# Minibinder design against a putative geranylgeranyl pyrophosphate synthase

The target is a putative geranylgeranyl pyrophosphate synthase from Bilateria.

Target sequence: MEEINICNDIPYSKNGDRDQDEKLLQPFKYILQVPGKHMREKLAKAFNYWLKIPSDKLNVIVEIVQILHNSSLLLDDIQDNSVLRRGIPVAHSIYGIPSTINAANYVIFIALEKTLSLDHPNATQVYTEQLLELHRGQGMEIYWRDNFLCPSESEYKQMTMKKTGGLFMLAVRLMQLFSDNKSDFSKIAGIIGLIFQIRDDYGNLMLKEFTENKSFCEDLTEGKFSFPIMHAIRNRPDDGQVMQILRLRTKDVDVKKYCVSLLEKFGSFAYTRETLENLVIEAKKEIDRLGGNPHLDALLNEFCNWNPPDREE

Starting minibinder sequence: GLPELFYMVLKWLIENPEVDPDLVFAAFFQADRDGGTNDEIFQEARAAVIRQGVSVDELDRMYRRLQ

All structures and outcomes here come from computation, and none has been measured in an experiment.

## Phe6Asn and Leu10Phe

With Phe6Asn and Leu10Phe in the binder's first helix, the candidate is predicted to bind far worse than the starting design. Originally, Phe6 lies against the target's Gln241, Gln244, Ile245 and Leu248, and Leu10 against Ile245, Val255 and Tyr258. The candidate cannot be placed reliably, so its contacts are unknown. A small polar asparagine may leave greasy surface uncovered, or the added ring may crowd the site.

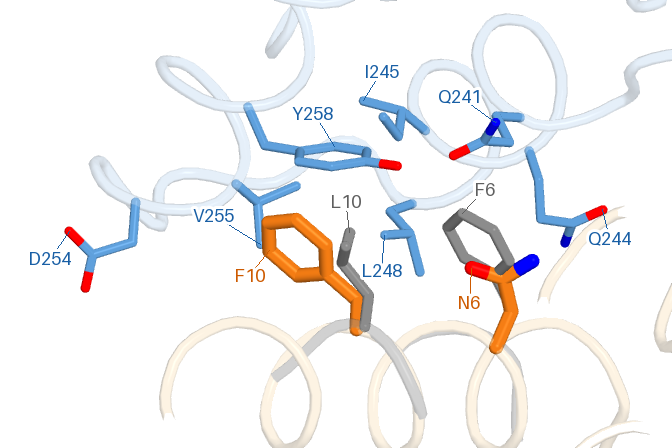
Phe6Asn and Leu10Phe laid onto the earlier pose near Ile245, Leu248, Val255 and Tyr258, with old side chains gray, new ones orange and target residues blue. Only one of the repeated predictions is pictured each time, with dashes for its possible hydrogen bonds; some don't hold up in repeat predictions, and the text doesn't count them.

## Leu10Tyr and Phe25Tyr

Combining Leu10Tyr with Phe25Tyr gives a much poorer predicted binder than the starting design. Tyr10 keeps the target's Val255 and Tyr258 but loses Ile245, while Tyr25, in the second helix, still meets Gln241. The binder's N-terminal end gains contacts, but Phe6 leaves the target's Leu248, and Tyr7 and Lys11 fit less closely against Asp252. The bulkier residue at position 10 may unseat the helix, though either replacement could be responsible.

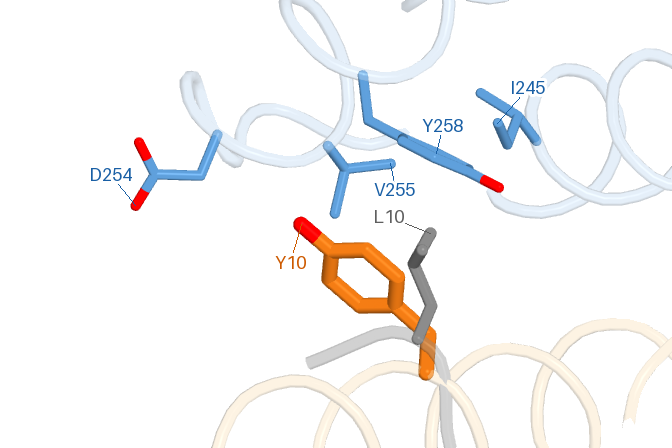
Leu10Tyr beside the target's Ile245, Val255 and Tyr258.

## Lys11Asn

Lys11Asn alone is predicted to bind far worse than the starting design. The binder's Lys11 forms salt bridges with the target's Asp252 and Asp254, whereas Asn11 only grazes Gln244 in an altered pose. Tyr7 also loses its close fit with Asp252, and Ile14 leaves Val255. A long, positive side chain probably anchors the helix at this acidic pair in a way that short, neutral asparagine cannot.

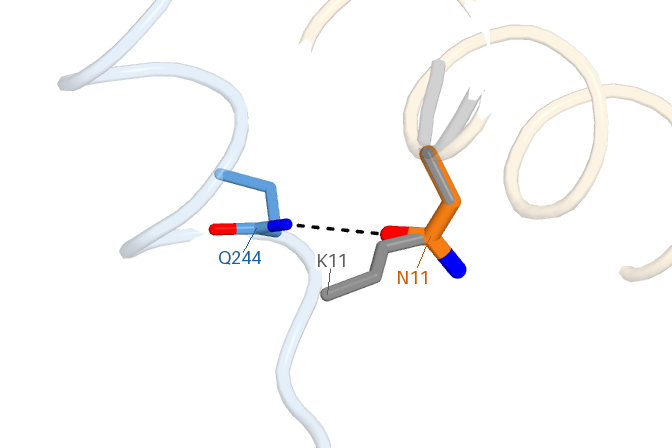
Lys11Asn near the target's Gln244, with the old binder laid onto the new pose.

## Pro3Ala and Leu10Val

The candidate carrying Pro3Ala and Leu10Val is a better predicted binder and becomes the running best. Like the proline, Ala3 only brushes the target's Gln244 and Leu248. Val10 retains Tyr258 but gives up Ile245 and Val255, while the binder's Ile14 now reaches Tyr258. These contacts do not clearly explain the gain. Alanine may suit the start of the helix, but neither replacement can be credited separately.

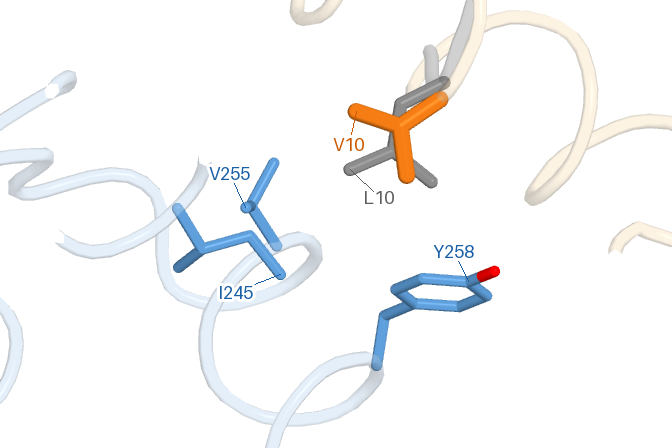
Leu10Val with the target's Ile245, Val255 and Tyr258.

## Leu2Phe

Adding Leu2Phe yields a candidate predicted to bind better, and it takes over as the running best. Leu2, at the beginning of the first helix, hardly reaches the target's Gln244, but Phe2 rests against it. The binder's Val10 also picks up Val255, although Pro21 loses Tyr258. The broad ring plausibly covers more of the glutamine side chain at this edge of the interface.

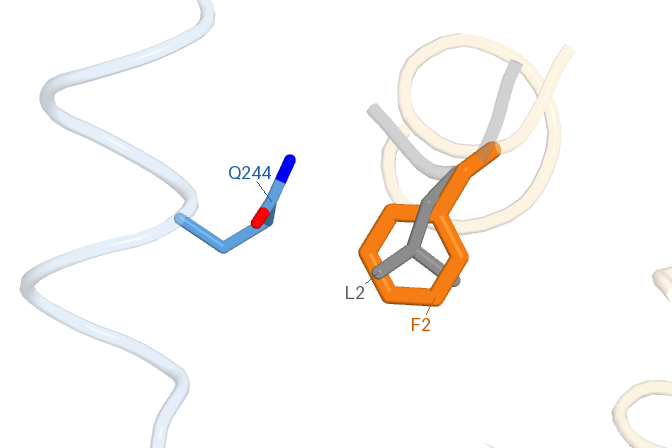
Leu2Phe next to the target's Gln244.

## Lys11Ser and Arg33Leu

Together, Lys11Ser and Arg33Leu make a far poorer predicted binder than the running best. Ser11 loses the salt bridges to the target's Asp252 and Asp254, and Leu33, in the second helix, loses arginine's light touch on Asp238. Neither keeps a stable contact, and the binder shifts. Both replacements remove positive charge near acidic residues, though the Lys11Asn result suggests that losing the lysine could be enough.

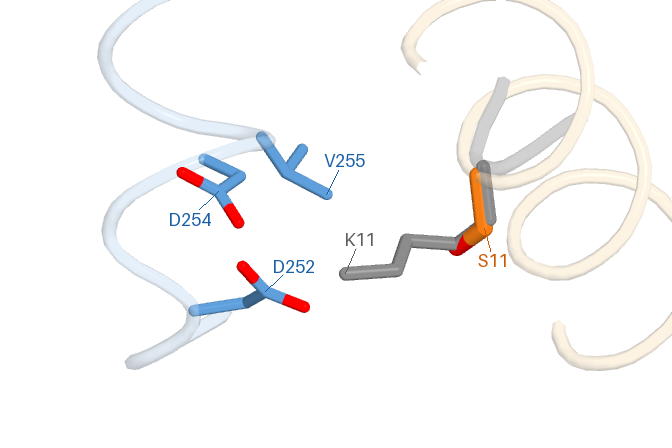
Lys11Ser near the target's Asp252, Asp254 and Val255.

## Tyr7Phe and Leu23Glu

This candidate, with Tyr7Phe and Leu23Glu, is predicted to bind much worse than the running best. Phe7 still sits against the target's Leu248, Asp252 and Val255, but has no hydroxyl to hydrogen-bond with Asp252. Position 23, in the second helix, makes no lasting target contact as either residue. The missing hydrogen bond is the visible loss, but the glutamate could also disturb the binder itself.

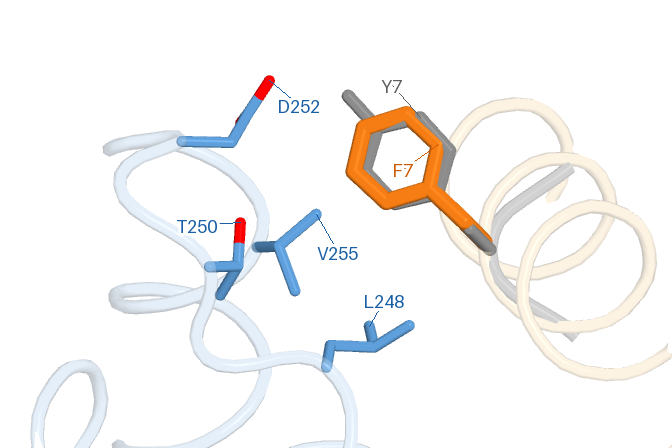
Tyr7Phe among the target's Leu248, Asp252 and Val255.

## Phe2Gly and Tyr7Asp

Predicted binding is far worse than for the running best with Phe2Gly and Tyr7Asp. No trustworthy pose emerges to show new contacts. The replacements remove the rings that cover the target's Gln244, Leu248 and Val255. Glycine may also loosen the helix, and Asp7 would put a negative charge where tyrosine hydrogen-bonds to the target's Asp252, inviting repulsion.

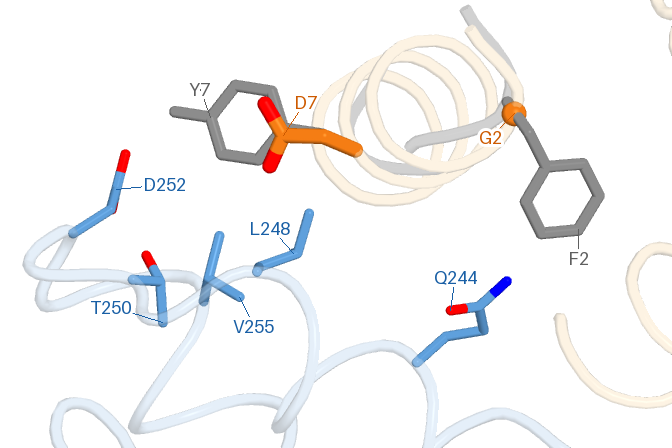
Phe2Gly and Tyr7Asp with the target's Gln244, Leu248, Asp252 and Val255.

## Tyr7Leu and Leu59Phe

Tyr7Leu paired with Leu59Phe is a poorer predicted binder than the running best. Leu7 only skims the target's Leu248 and Val255 and lacks the hydrogen bond to Asp252, while the binder's Lys11 loses its salt bridge with Asp254. Position 59, in the fourth helix, has no steady hold on the target either way. Tyrosine's reach and hydroxyl both seem useful, although the contacts do not explain why this pair costs less than the one containing Tyr7Phe.

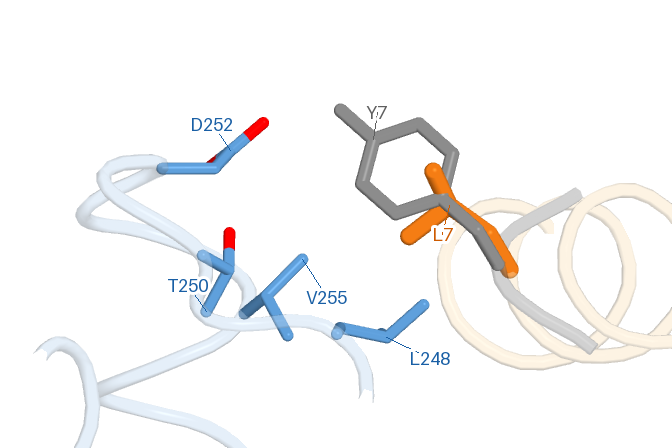
Tyr7Leu facing the target's Leu248, Asp252 and Val255.

## Asp22Met and Arg33Lys

With Asp22Met and Arg33Lys in the second helix, the candidate is predicted to bind worse than the running best. The binder's Asp22 hydrogen-bonds to the target's Gln241 and forms a salt bridge with Lys265, despite lying near the like-charged Asp239. Met22 trades these for contact with Asp239 and Phe266. Lys33 drops the faint contact with Asp238, and the binder's Phe29 leaves Asp239. The lost polar bonds may outweigh any relief from repulsion.

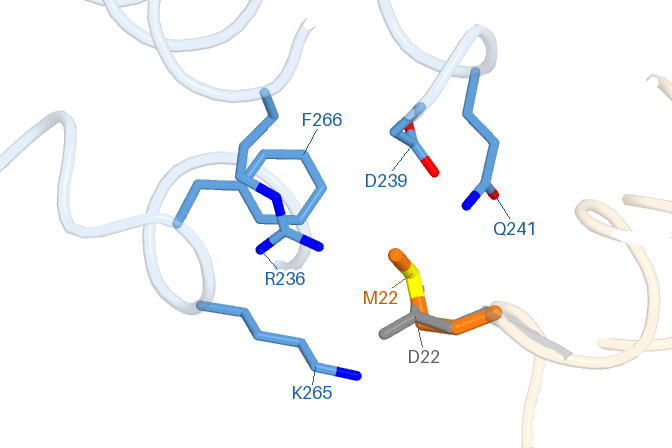
Asp22Met amid the target's Asp239, Gln241, Lys265 and Phe266.

## Lys11Trp and Phe29Val

A much poorer predicted binder than the running best results from Lys11Trp and Phe29Val. Its placement is too uncertain to assign contacts. Tryptophan cannot reproduce lysine's salt bridges with the target's Asp252 and Asp254. Valine is probably too small to stand in for Phe29, which extends from the second helix across Asp239, Gly240, Gln241 and Gln244. Their separate effects are unresolved.

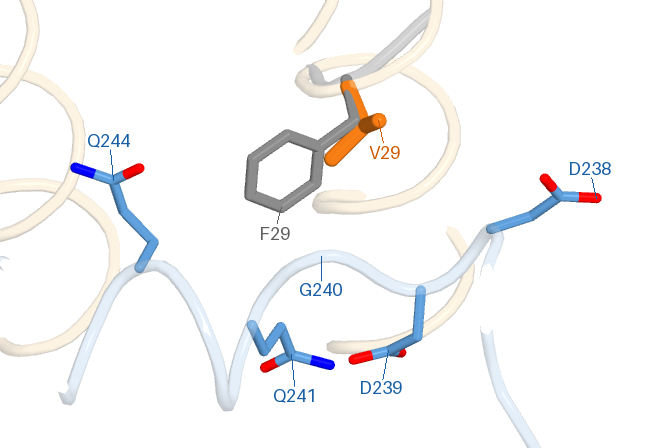
Phe29Val laid onto the earlier pose by the target's Asp239, Gly240, Gln241 and Gln244.

## Val10Leu and Glu15Ala

Val10Leu with Glu15Ala is predicted to bind better, making this candidate the running best. The restored Leu10 reaches the target's Ile245 as well as Val255 and Tyr258, and the binder's Pro21 regains Tyr258. Position 15 makes no persistent contact before or after. Leucine may fill the hydrophobic patch more fully, and removing glutamate may ease repulsion from an acidic surface. Since the opposite exchange at position 10 was also part of an improvement, the gain cannot be assigned to leucine alone.

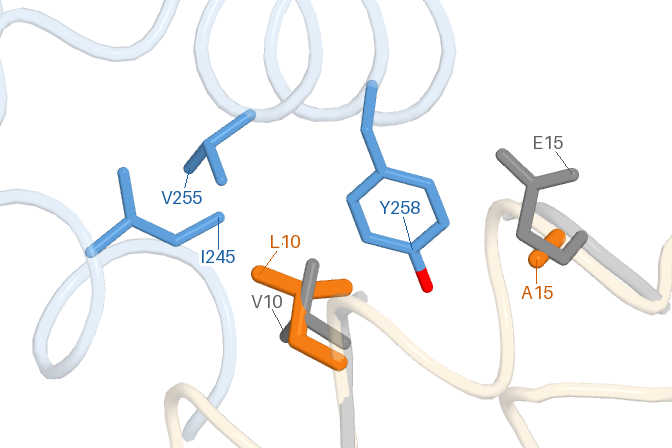
Val10Leu and Glu15Ala, with the target's Ile245, Val255 and Tyr258.

## Phe2His and Phe25Thr

The candidate with Phe2His and Phe25Thr is a far poorer predicted binder than the running best. His2 has only marginal contact with the target's Gln244, while Thr25 still meets Gln241. The binder's Phe6 loses Leu248, and Pro21 loses Tyr258. Smaller, more polar side chains may give the two helices less support, weakening contacts beyond the replaced positions.

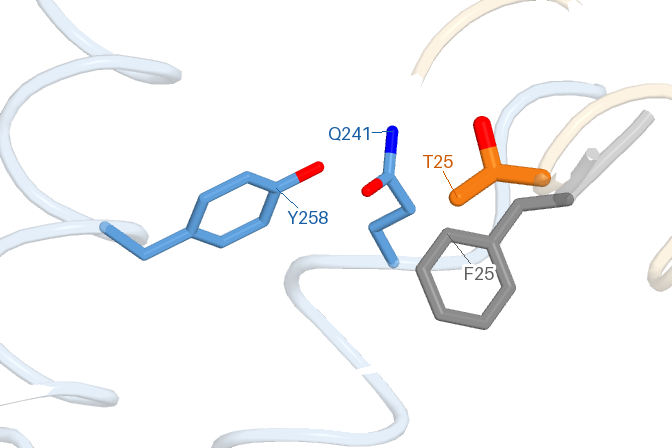
Phe25Thr near the target's Gln241 and Tyr258.

## Phe6Leu and Phe25Tyr

Introducing Phe6Leu and Phe25Tyr gives a candidate predicted to bind far worse than the running best. It has no dependable pose. Leucine stays hydrophobic but may not span the target's Gln241, Gln244, Ile245 and Leu248 as Phe6 does. Tyr25 adds a hydroxyl to the ring beside Gln241 and also appeared in an earlier unfavorable pair, so either replacement could be the cause.

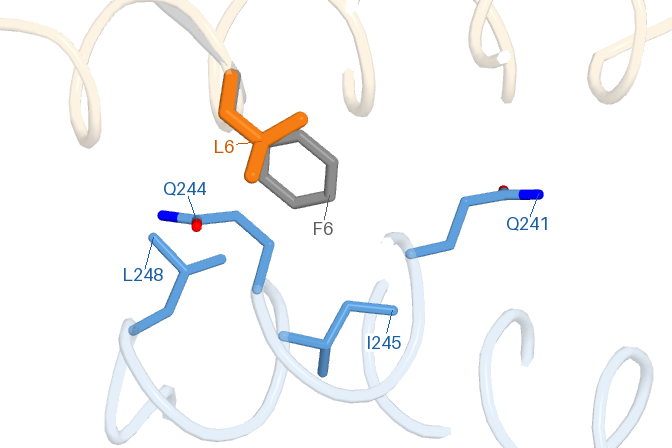
Phe6Leu laid onto the earlier pose against the target's Gln241, Gln244, Ile245 and Leu248.

## Ala3Ser and Val49Ile

Ala3Ser and Val49Ile leave predicted binding about the same, and the running best stands. Ser3 hydrogen-bonds to the target's Gln244, where alanine only brushes Gln244 and Leu248. Position 49, in the third helix, has no regular target contact in either form. A hydrogen bond at the rim may add little because water can satisfy the same groups.

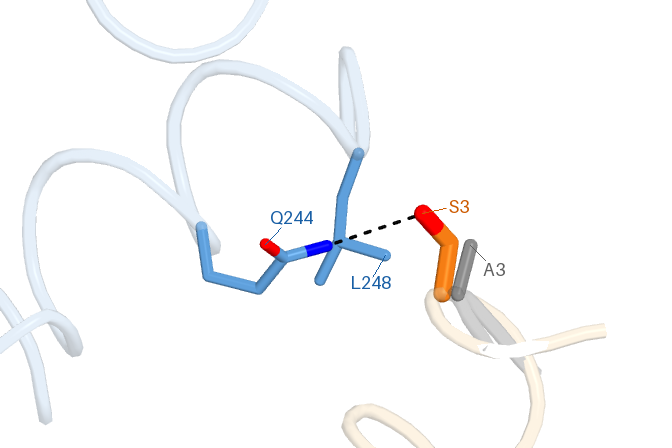
Ala3Ser beside the target's Gln244 and Leu248.

## The final design

The best design overall carries Leu2Phe, Pro3Ala and Glu15Ala, with position 10 back to leucine. It is predicted to bind far better than the starting design, and its modelled interface is confident.

Final sequence: GFAELFYMVLKWLIANPEVDPDLVFAAFFQADRDGGTNDEIFQEARAAVIRQGVSVDELDRMYRRLQ

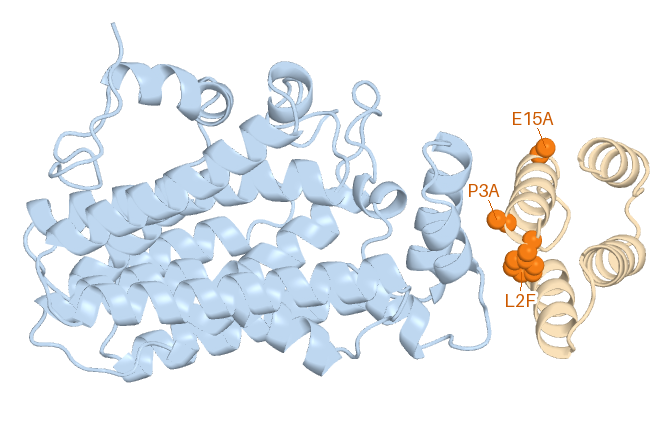
The final complex, with the target pale blue, the binder pale orange and the side chains that differ from the start as orange spheres.

## What the target wants from a binder

The predictions favor a first helix that covers the target's Ile245, Leu248, Val255 and Tyr258 with Phe6, Tyr7, a medium aliphatic residue at position 10, and Ile14. Beside this hydrophobic patch, they favor Tyr7's hydroxyl for Asp252, Lys11's positive charge for Asp252 and Asp254, and a phenylalanine at position 2 against Gln244. Position 3 accepts alanine or serine.

On the binder's second helix, the favored arrangement sets Pro21 against Tyr258, Phe25 against Gln241, and Phe29 across Asp239, Gly240, Gln241 and Gln244. Asp22 pairs with Lys265 and Gln241, and Arg33 hydrogen-bonds to the backbone of Asp238.

The predictions argue against removing the charge at position 11, placing an aromatic ring at position 10, shrinking the interface rings, or giving up the polar bonds of Tyr7 and Asp22. The evidence is most direct for Phe2 and Lys11, the only positions changed on their own.